Editing a nanobody against a bacterial (2Fe-2S)-binding protein

Our target is a bacterial (2Fe-2S)-binding protein: MPLLDVEGFGTIDADDGTRLVNAVRATGADIGHRCGGQAKCTTCRVTFSEGEPGPMTRAEYDKLAQTNALGDYRLACQIRVDRPMTVTPLMLAEEMGWDNPGPEPAADVEPEAQWHEREALASEE

Our starting binder is a nanobody, numbered sequentially along its chain: EVQLVESGGGLVQTGDSLRLSCAASGSVISGNMVAWFRQAPGKQRELVARVAHNGKLFYADFAKVRFTISRDTAKQTVYLQMSSLRPEDTAVYYCAVFIGTDSYWGQGTQVTVSS

Co-folded model of the target and the binder:
Amino acid sequence: MPLLDVEGFGTIDADDGTRLVNAVRATGADIGHRCGGQAKCTTCRVTFSEGEPGPMTRAEYDKLAQTNALGDYRLACQIRVDRPMTVTPLMLAEEMGWDNPGPEPAADVEPEAQWHEREALASEE
Amino acid sequence: EVQLVESGGGLVQTGDSLRLSCAASGSVISGNMVAWFRQAPGKQRELVARVAHNGKLFYADFAKVRFTISRDTAKQTVYLQMSSLRPEDTAVYYCAVFIGTDSYWGQGTQVTVSS
């Protein structure tokens, strides 16, 4: 079981393949997921100090490219915990002044659980 | 349009202090979360410190003894006071403000700490 360390909230053993946004929530962190894990709102932003995966889903890549944020952070709703990871959530509901972090994300990555090399995603017809 | 401009970086020696400033182009510092990040050569950006919308402070472990974040809402400016600087603090330092579901970032200011 890969270890997930969430800065400010501690470490948990995550089942291999657990959706990162849900593993972060399991530490007690109120990380944002205002769109319910659909890669639309970007409130599930994290930065990695260890274990950042290279590949991205199409939804993550497109959203980060549209907002000119590629390389700045990742979307926890689009990542599975498949290795030891250390992350910092950037948007916590209490600190942002929100009543709640958003609708509960599904257990599996949505809208599409397929990962591609960033170079392939950058190439388009 | 929100613009952020960092300043105050430079070349300093181990043990020195340095104060970074981040000036915002609008009245955005009060009521919003603001933060400093840094990016060292060969590493990804990492949080240094943040001020929540309600004024509560958070520091990364490496920063909590040596660095202080503060803000001057009248000047719409955020500061990072750094003391006891070490070579591993060498990085580009970025400020950010988080408004709604968006974030706005400055161009960054280089801090280089020599031994």
């Amino acid at each position: 079981m890969p270890l997930l360390d969430v800065e400010g909230f501690g470490t948990i053993d995550a089942d291999d393949g657990t959706r990162l946004v849900n593993a972060v929530r399991a530490t007690g962190a109120d990380i944002g997921h205002r769109c319910g894990g659909q890669a639309k709102c970007t409130t599930c932003r994290v930065t990695f100090s260890e274990g950042e995966p290279g590949p991205m889903t199409r939804a993550e890549y497109d959203k980060l490219a549209q907002t000119n944020a590629l390389g700045d952070y990742r979307l926890a709703c689009q990542i599975r915990v498949d290795r030891p990871m250390t992350v910092t959530p950037l948007m916590l509901a209490e600190e942002m002044g929100w009543d709640n972090p958003g609708p509960e994300p599904a257990a599996d990555v949505e809208p599409e659980a397929q990962w591609h090399e960033r170079e392939a995603l950058a190439s388009e017809e | 349009e929100v613009q952020l401009v960092e300043s105050g970086g430079g070349l300093v020696q181990t043990g020195d202090s340095l104060r970074l400033s981040c000036a915002a182009s609008g009245s955005v510092i009060s009521g919003n979360m603001v933060a400093w990040f840094r990016q060292a050569p060969g590493k990804q950006r990492e949080l240094v410190a943040r001020v929540a919308h309600n004024g509560k402070l958070f520091y990364a472990d490496f920063a909590k003894v040596r660095f202080t974040i503060s803000r001057d809402t009248a000047k719409q400016t955020v500061y990072l006071q750094m003391s006891s600087l070490r070579p591993e603090d060498t990085a580009v330092y970025y400020c950010a403000v988080f408004i709604g579901t968006d974030s706005y970032w400055g161009q960054g200011t280089q801090v280089t700490v020599s031994s």

Every structure and binding outcome here is a computed prediction, not a measurement.

1. We begin with p.His53Leu, in the binder's CDR2, and computed binding goes down. His53 hydrogen-bonds to the backbone of target Glu94, pairs backbone to backbone with Glu95, and lies along the stretch from Glu95 to Gly97. Leucine's side chain cannot form hydrogen bonds, which may be the problem, but the mutant has no reliable placement to inspect. The starting design remains the current lead.

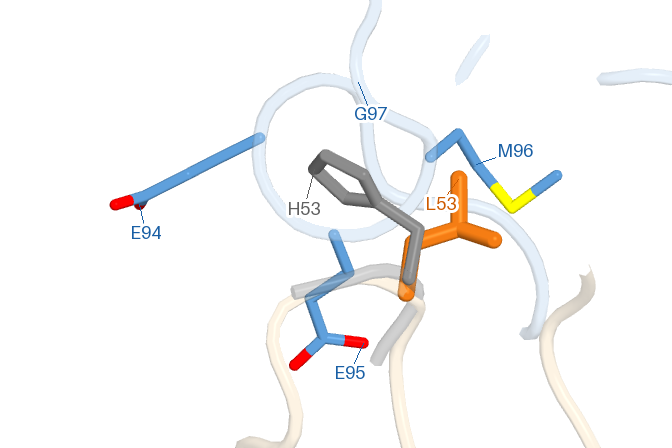
The p.His53Leu edit, with the old side chain in gray, the new one in orange, and target Glu94, Glu95, Met96 and Gly97 in blue. These views use one predicted model apiece and draw its polar contacts as dashes; only those that persist from model to model count as bonds in the text.

2. In CDR3, p.Thr101Glu is predicted to boost binding. Threonine uses its backbone to hydrogen-bond with target Thr42 and Arg45, and touches Thr43. Glutamate gives up those bonds, stays against Thr43 and reaches target Arg34. A negative charge near that arginine plausibly helps, although no salt bridge appears in this model. This mutant becomes the current lead.

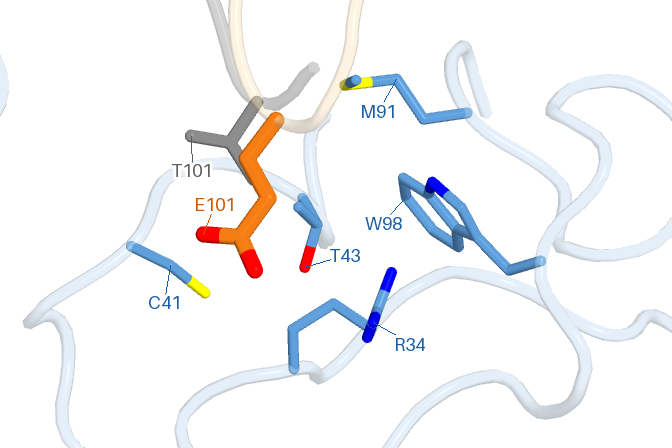
The p.Thr101Glu edit beside target Arg34, Cys41, Thr43, Met91 and Trp98.

3. Two residues along, we try p.Ser103Arg, and computed binding falls sharply. The serine hydrogen-bonds to target Arg45. An arginine here would bring one positive charge up to another, so repulsion is a reasonable inference, though the mutant's position on the target is uncertain. We keep the serine.

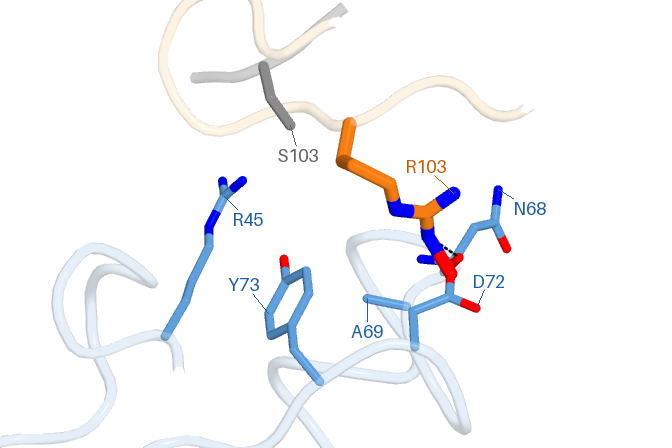
The p.Ser103Arg edit with target Arg45, Asn68, Ala69, Asp72 and Tyr73.

4. The CDR2 edit p.Arg50Lys is predicted to diminish binding. Arg50 rests against target Glu95 and forms a salt bridge with it, and lysine does the same, so the contacts do not explain the loss. Perhaps arginine's broad, flat charged group fits better than lysine's compact amine. The current lead is unchanged.

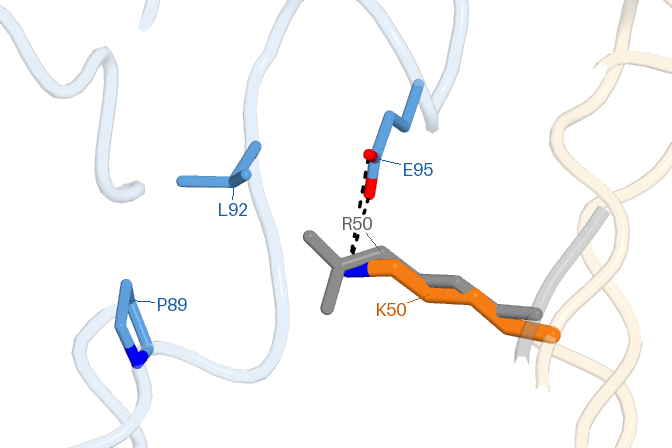
The p.Arg50Lys edit near target Pro89, Leu92 and Glu95.

5. At the same position, p.Arg50Pro is predicted to be severely damaging. No dependable complex emerges, but proline has neither the charge nor the reach to replace the salt bridge to target Glu95. Its ring could also strain the binder's backbone. Arginine stays.

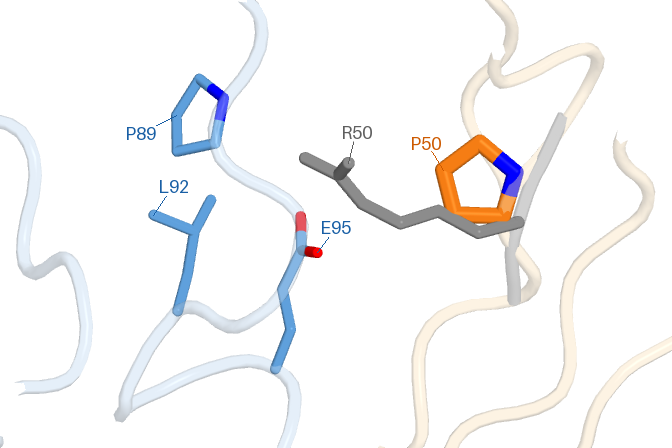
The p.Arg50Pro mutant laid onto the earlier design's pose, with target Pro89, Leu92 and Glu95.

6. Now p.His53Leu returns, this time alongside binder Glu101, and computed binding drops far below that of the current lead. Histidine still follows the target from Glu94 to Gly97, and again the leucine mutant cannot be placed with confidence. The same edit has lost on both backgrounds, suggesting that hydrophobic bulk is no substitute for this polar ring.

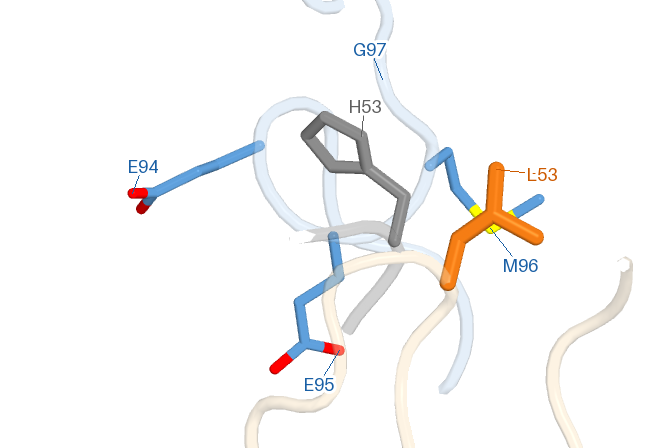
The p.His53Leu edit with target Glu94, Glu95, Met96 and Gly97.

7. With p.Arg50His, computed binding goes down steeply. Histidine is shorter than arginine and mostly uncharged at neutral pH, so it probably cannot maintain the salt bridge to target Glu95. The modelled arrangement is too uncertain to confirm that, and we set the mutant aside.

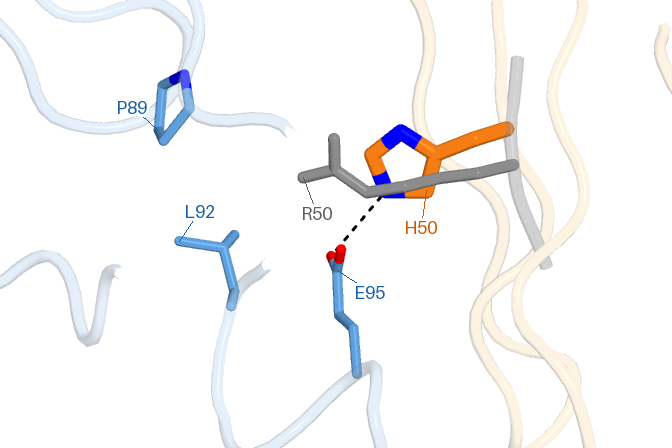
The p.Arg50His edit near target Pro89, Leu92 and Glu95.

8. Further along CDR2, p.Phe58Tyr is predicted to be damaging. Phenylalanine only grazes target Glu7 and Gly8, whereas tyrosine leans on target Glu95. Binder Arg50, Ala52 and His53 already engage that glutamate, so the added hydroxyl may intrude on an occupied spot. A new contact is not necessarily a gain, and we retain Phe58.

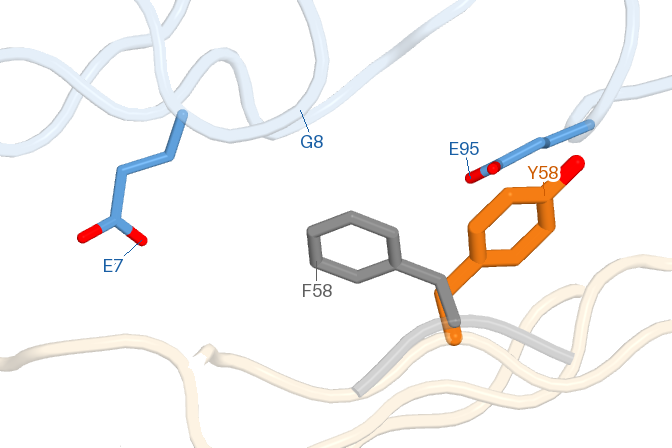
The p.Phe58Tyr edit with target Glu7, Gly8 and Glu95.

9. Still in CDR2, p.Ala52Tyr is predicted to diminish binding greatly. Alanine sits directly against target Glu95, with only a methyl group for a side chain. The likely reading is that an aromatic ring has no room here, although we have no trustworthy structure showing a clash. The current lead keeps alanine.

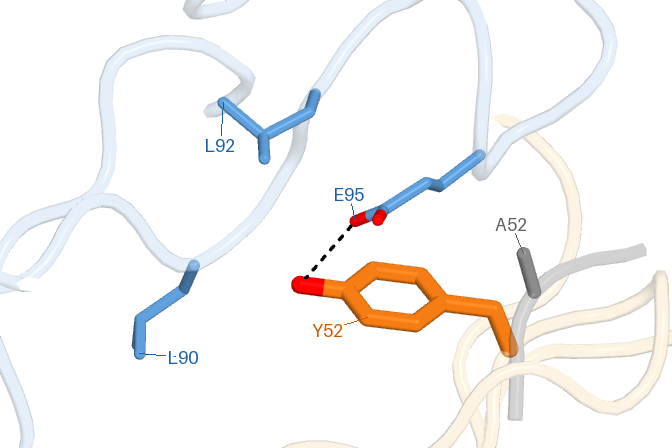
The p.Ala52Tyr edit beside target Leu90, Leu92 and Glu95.

10. Back in CDR3, p.Ser103Glu sends computed binding down. Serine's hydrogen bond to target Arg45 becomes a salt bridge, while the binder's framework Gln44 loses a hydrogen bond to the backbone of target Phe48. The charges match, yet that is not enough; perhaps the long, flexible glutamate is awkward to accommodate. We do not carry it forward.

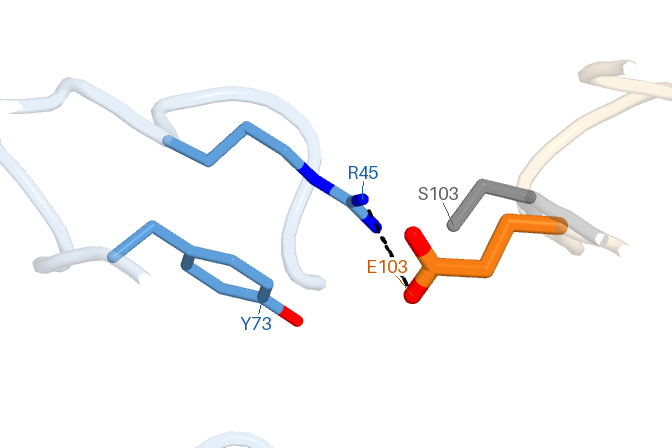
The p.Ser103Glu edit with target Arg45 and Tyr73.

11. Turning to CDR1, p.Met33His brings a large fall in computed binding. The binder's methionine nestles against target Met96, a pairing of flexible, nonpolar side chains. A rigid, polar ring probably suits that patch poorly, though the mutant's contacts remain unresolved. Met33 stays.

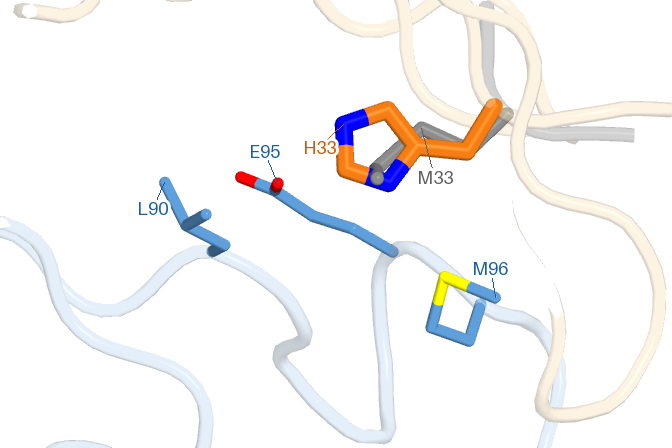
The p.Met33His edit near target Leu90, Glu95 and Met96.

12. The CDR3 edit p.Phe98Val is predicted to be highly damaging. Phenylalanine spans target Met91 and Met96, and methionines make good partners for aromatic rings. Valine is also hydrophobic but presumably too short to fill that space. The mutant finds no convincing docking position, and the current lead stands.

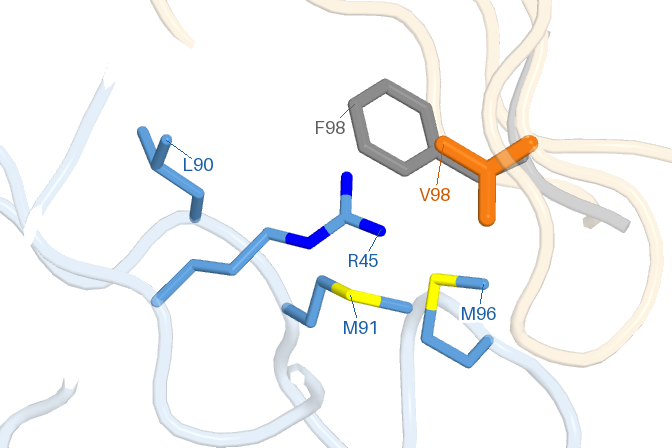
The p.Phe98Val edit among target Arg45, Leu90, Met91 and Met96.

13. With p.Ser103Asp, also in CDR3, computed binding goes up sharply. Aspartate replaces serine's hydrogen bond to target Arg45 with a salt bridge, and binder Glu101 now forms its own salt bridge to target Arg34. Meanwhile, binder Gln44 loses its hydrogen bonds to target Glu52 and the Phe48 backbone. Recall that glutamate at 103 also bridges to the arginine and also loses the Phe48 bond, so neither feature explains the opposite outcomes. We can infer that length matters: the shorter acid may seat CDR3 where it can engage both target arginines. This mutant is now the current lead.

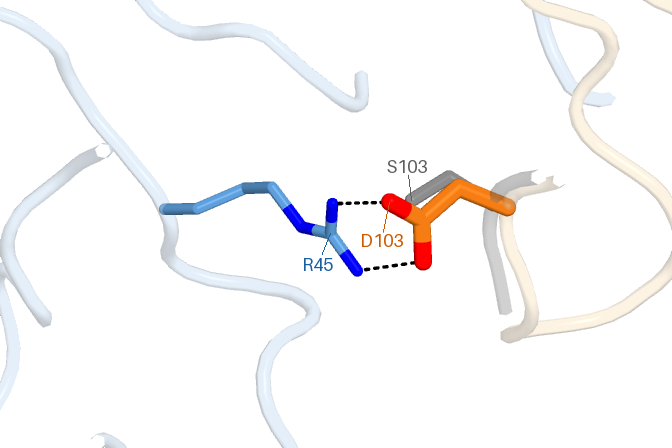
The p.Ser103Asp edit beside target Arg45.

14. Returning to CDR2, p.His53Arg is predicted to diminish binding substantially. Arginine preserves the backbone pairing with target Glu95 and still touches Met96. However, it loses histidine's hydrogen bond to the Glu94 backbone and the close fit against Glu95 and Gly97. Taken with leucine, this suggests that the site favors histidine's combination of compact shape and hydrogen bonding. We keep His53.

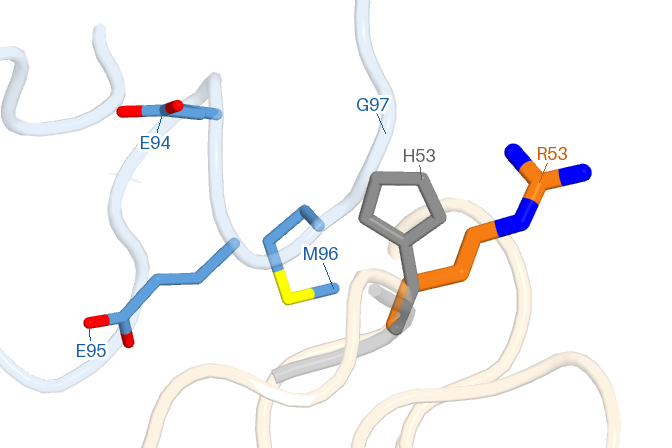
The p.His53Arg edit with target Glu94, Glu95, Met96 and Gly97.

15. In CDR3, p.Glu101Phe lowers computed binding. Like glutamate, phenylalanine lies against target Arg34 and Thr43, and it also reaches target Trp98, but the salt bridge to Arg34 is gone. The extra aromatic contact apparently does not repay the lost charge pair, so Glu101 remains.

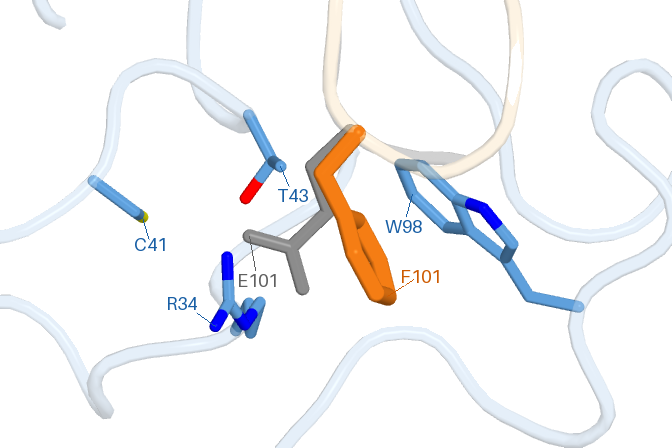
The p.Glu101Phe edit near target Arg34, Cys41, Thr43 and Trp98.

16. In the same loop, p.Phe98Tyr is predicted to be advantageous. Tyrosine covers target Met91 and Met96 just as phenylalanine does, preserving the ring that valine lacks. No new hydrogen bond appears for its hydroxyl, so the contacts leave the gain unexplained. We adopt this mutant as the current lead.

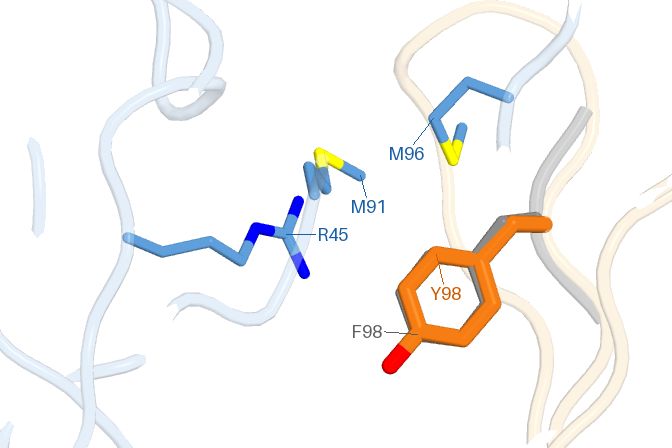
The p.Phe98Tyr edit with target Arg45, Met91 and Met96.

The best design overall therefore combines p.Phe98Tyr, p.Thr101Glu and p.Ser103Asp, all in CDR3. It is predicted to bind far better than the starting nanobody, and its interface is modelled with confidence.

Here is its sequence: EVQLVESGGGLVQTGDSLRLSCAASGSVISGNMVAWFRQAPGKQRELVARVAHNGKLFYADFAKVRFTISRDTAKQTVYLQMSSLRPEDTAVYYCAVYIGEDDYWGQGTQVTVSS

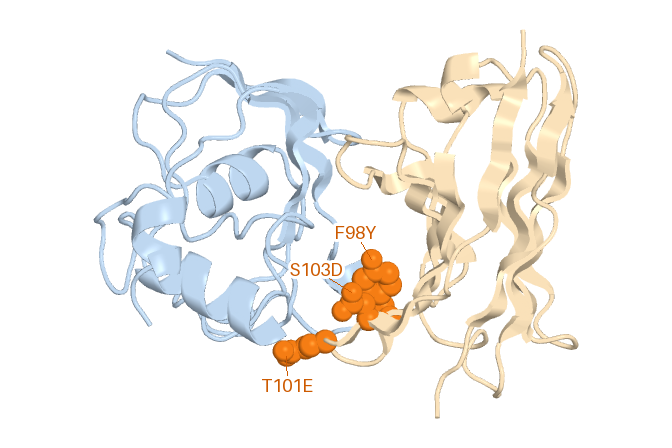
The whole final complex, with the target in pale blue, the binder in pale orange and the side chains that differ from the start as orange spheres.

So what does this target want from a binder? The predictions favor acidic CDR3 side chains facing its arginines: glutamate at binder position 101 for target Arg34, and the shorter aspartate at 103 for target Arg45. They favor an aromatic ring at 98, preferably tyrosine, across target Met91 and Met96, with binder Met33 also meeting Met96. In CDR2, they favor Arg50 for the salt bridge to target Glu95, a small residue at 52, and His53 along the target's backbone.

The binder's framework contributes too, with Phe37 and Leu47 against target Leu90 and its own Arg45 paired with target Asp72, although no mutant tests these positions.

As for what to avoid in the binder, the predictions argue most strongly against positive charge at 103, bulk at 52, a small side chain at 98, a polar ring at 33, and giving up His53 or the charge at 50. Even lysine at 50, tyrosine at 58 and glutamate at 103 lower computed binding, which suggests that a side chain here needs a suitable length and shape as well as suitable chemistry.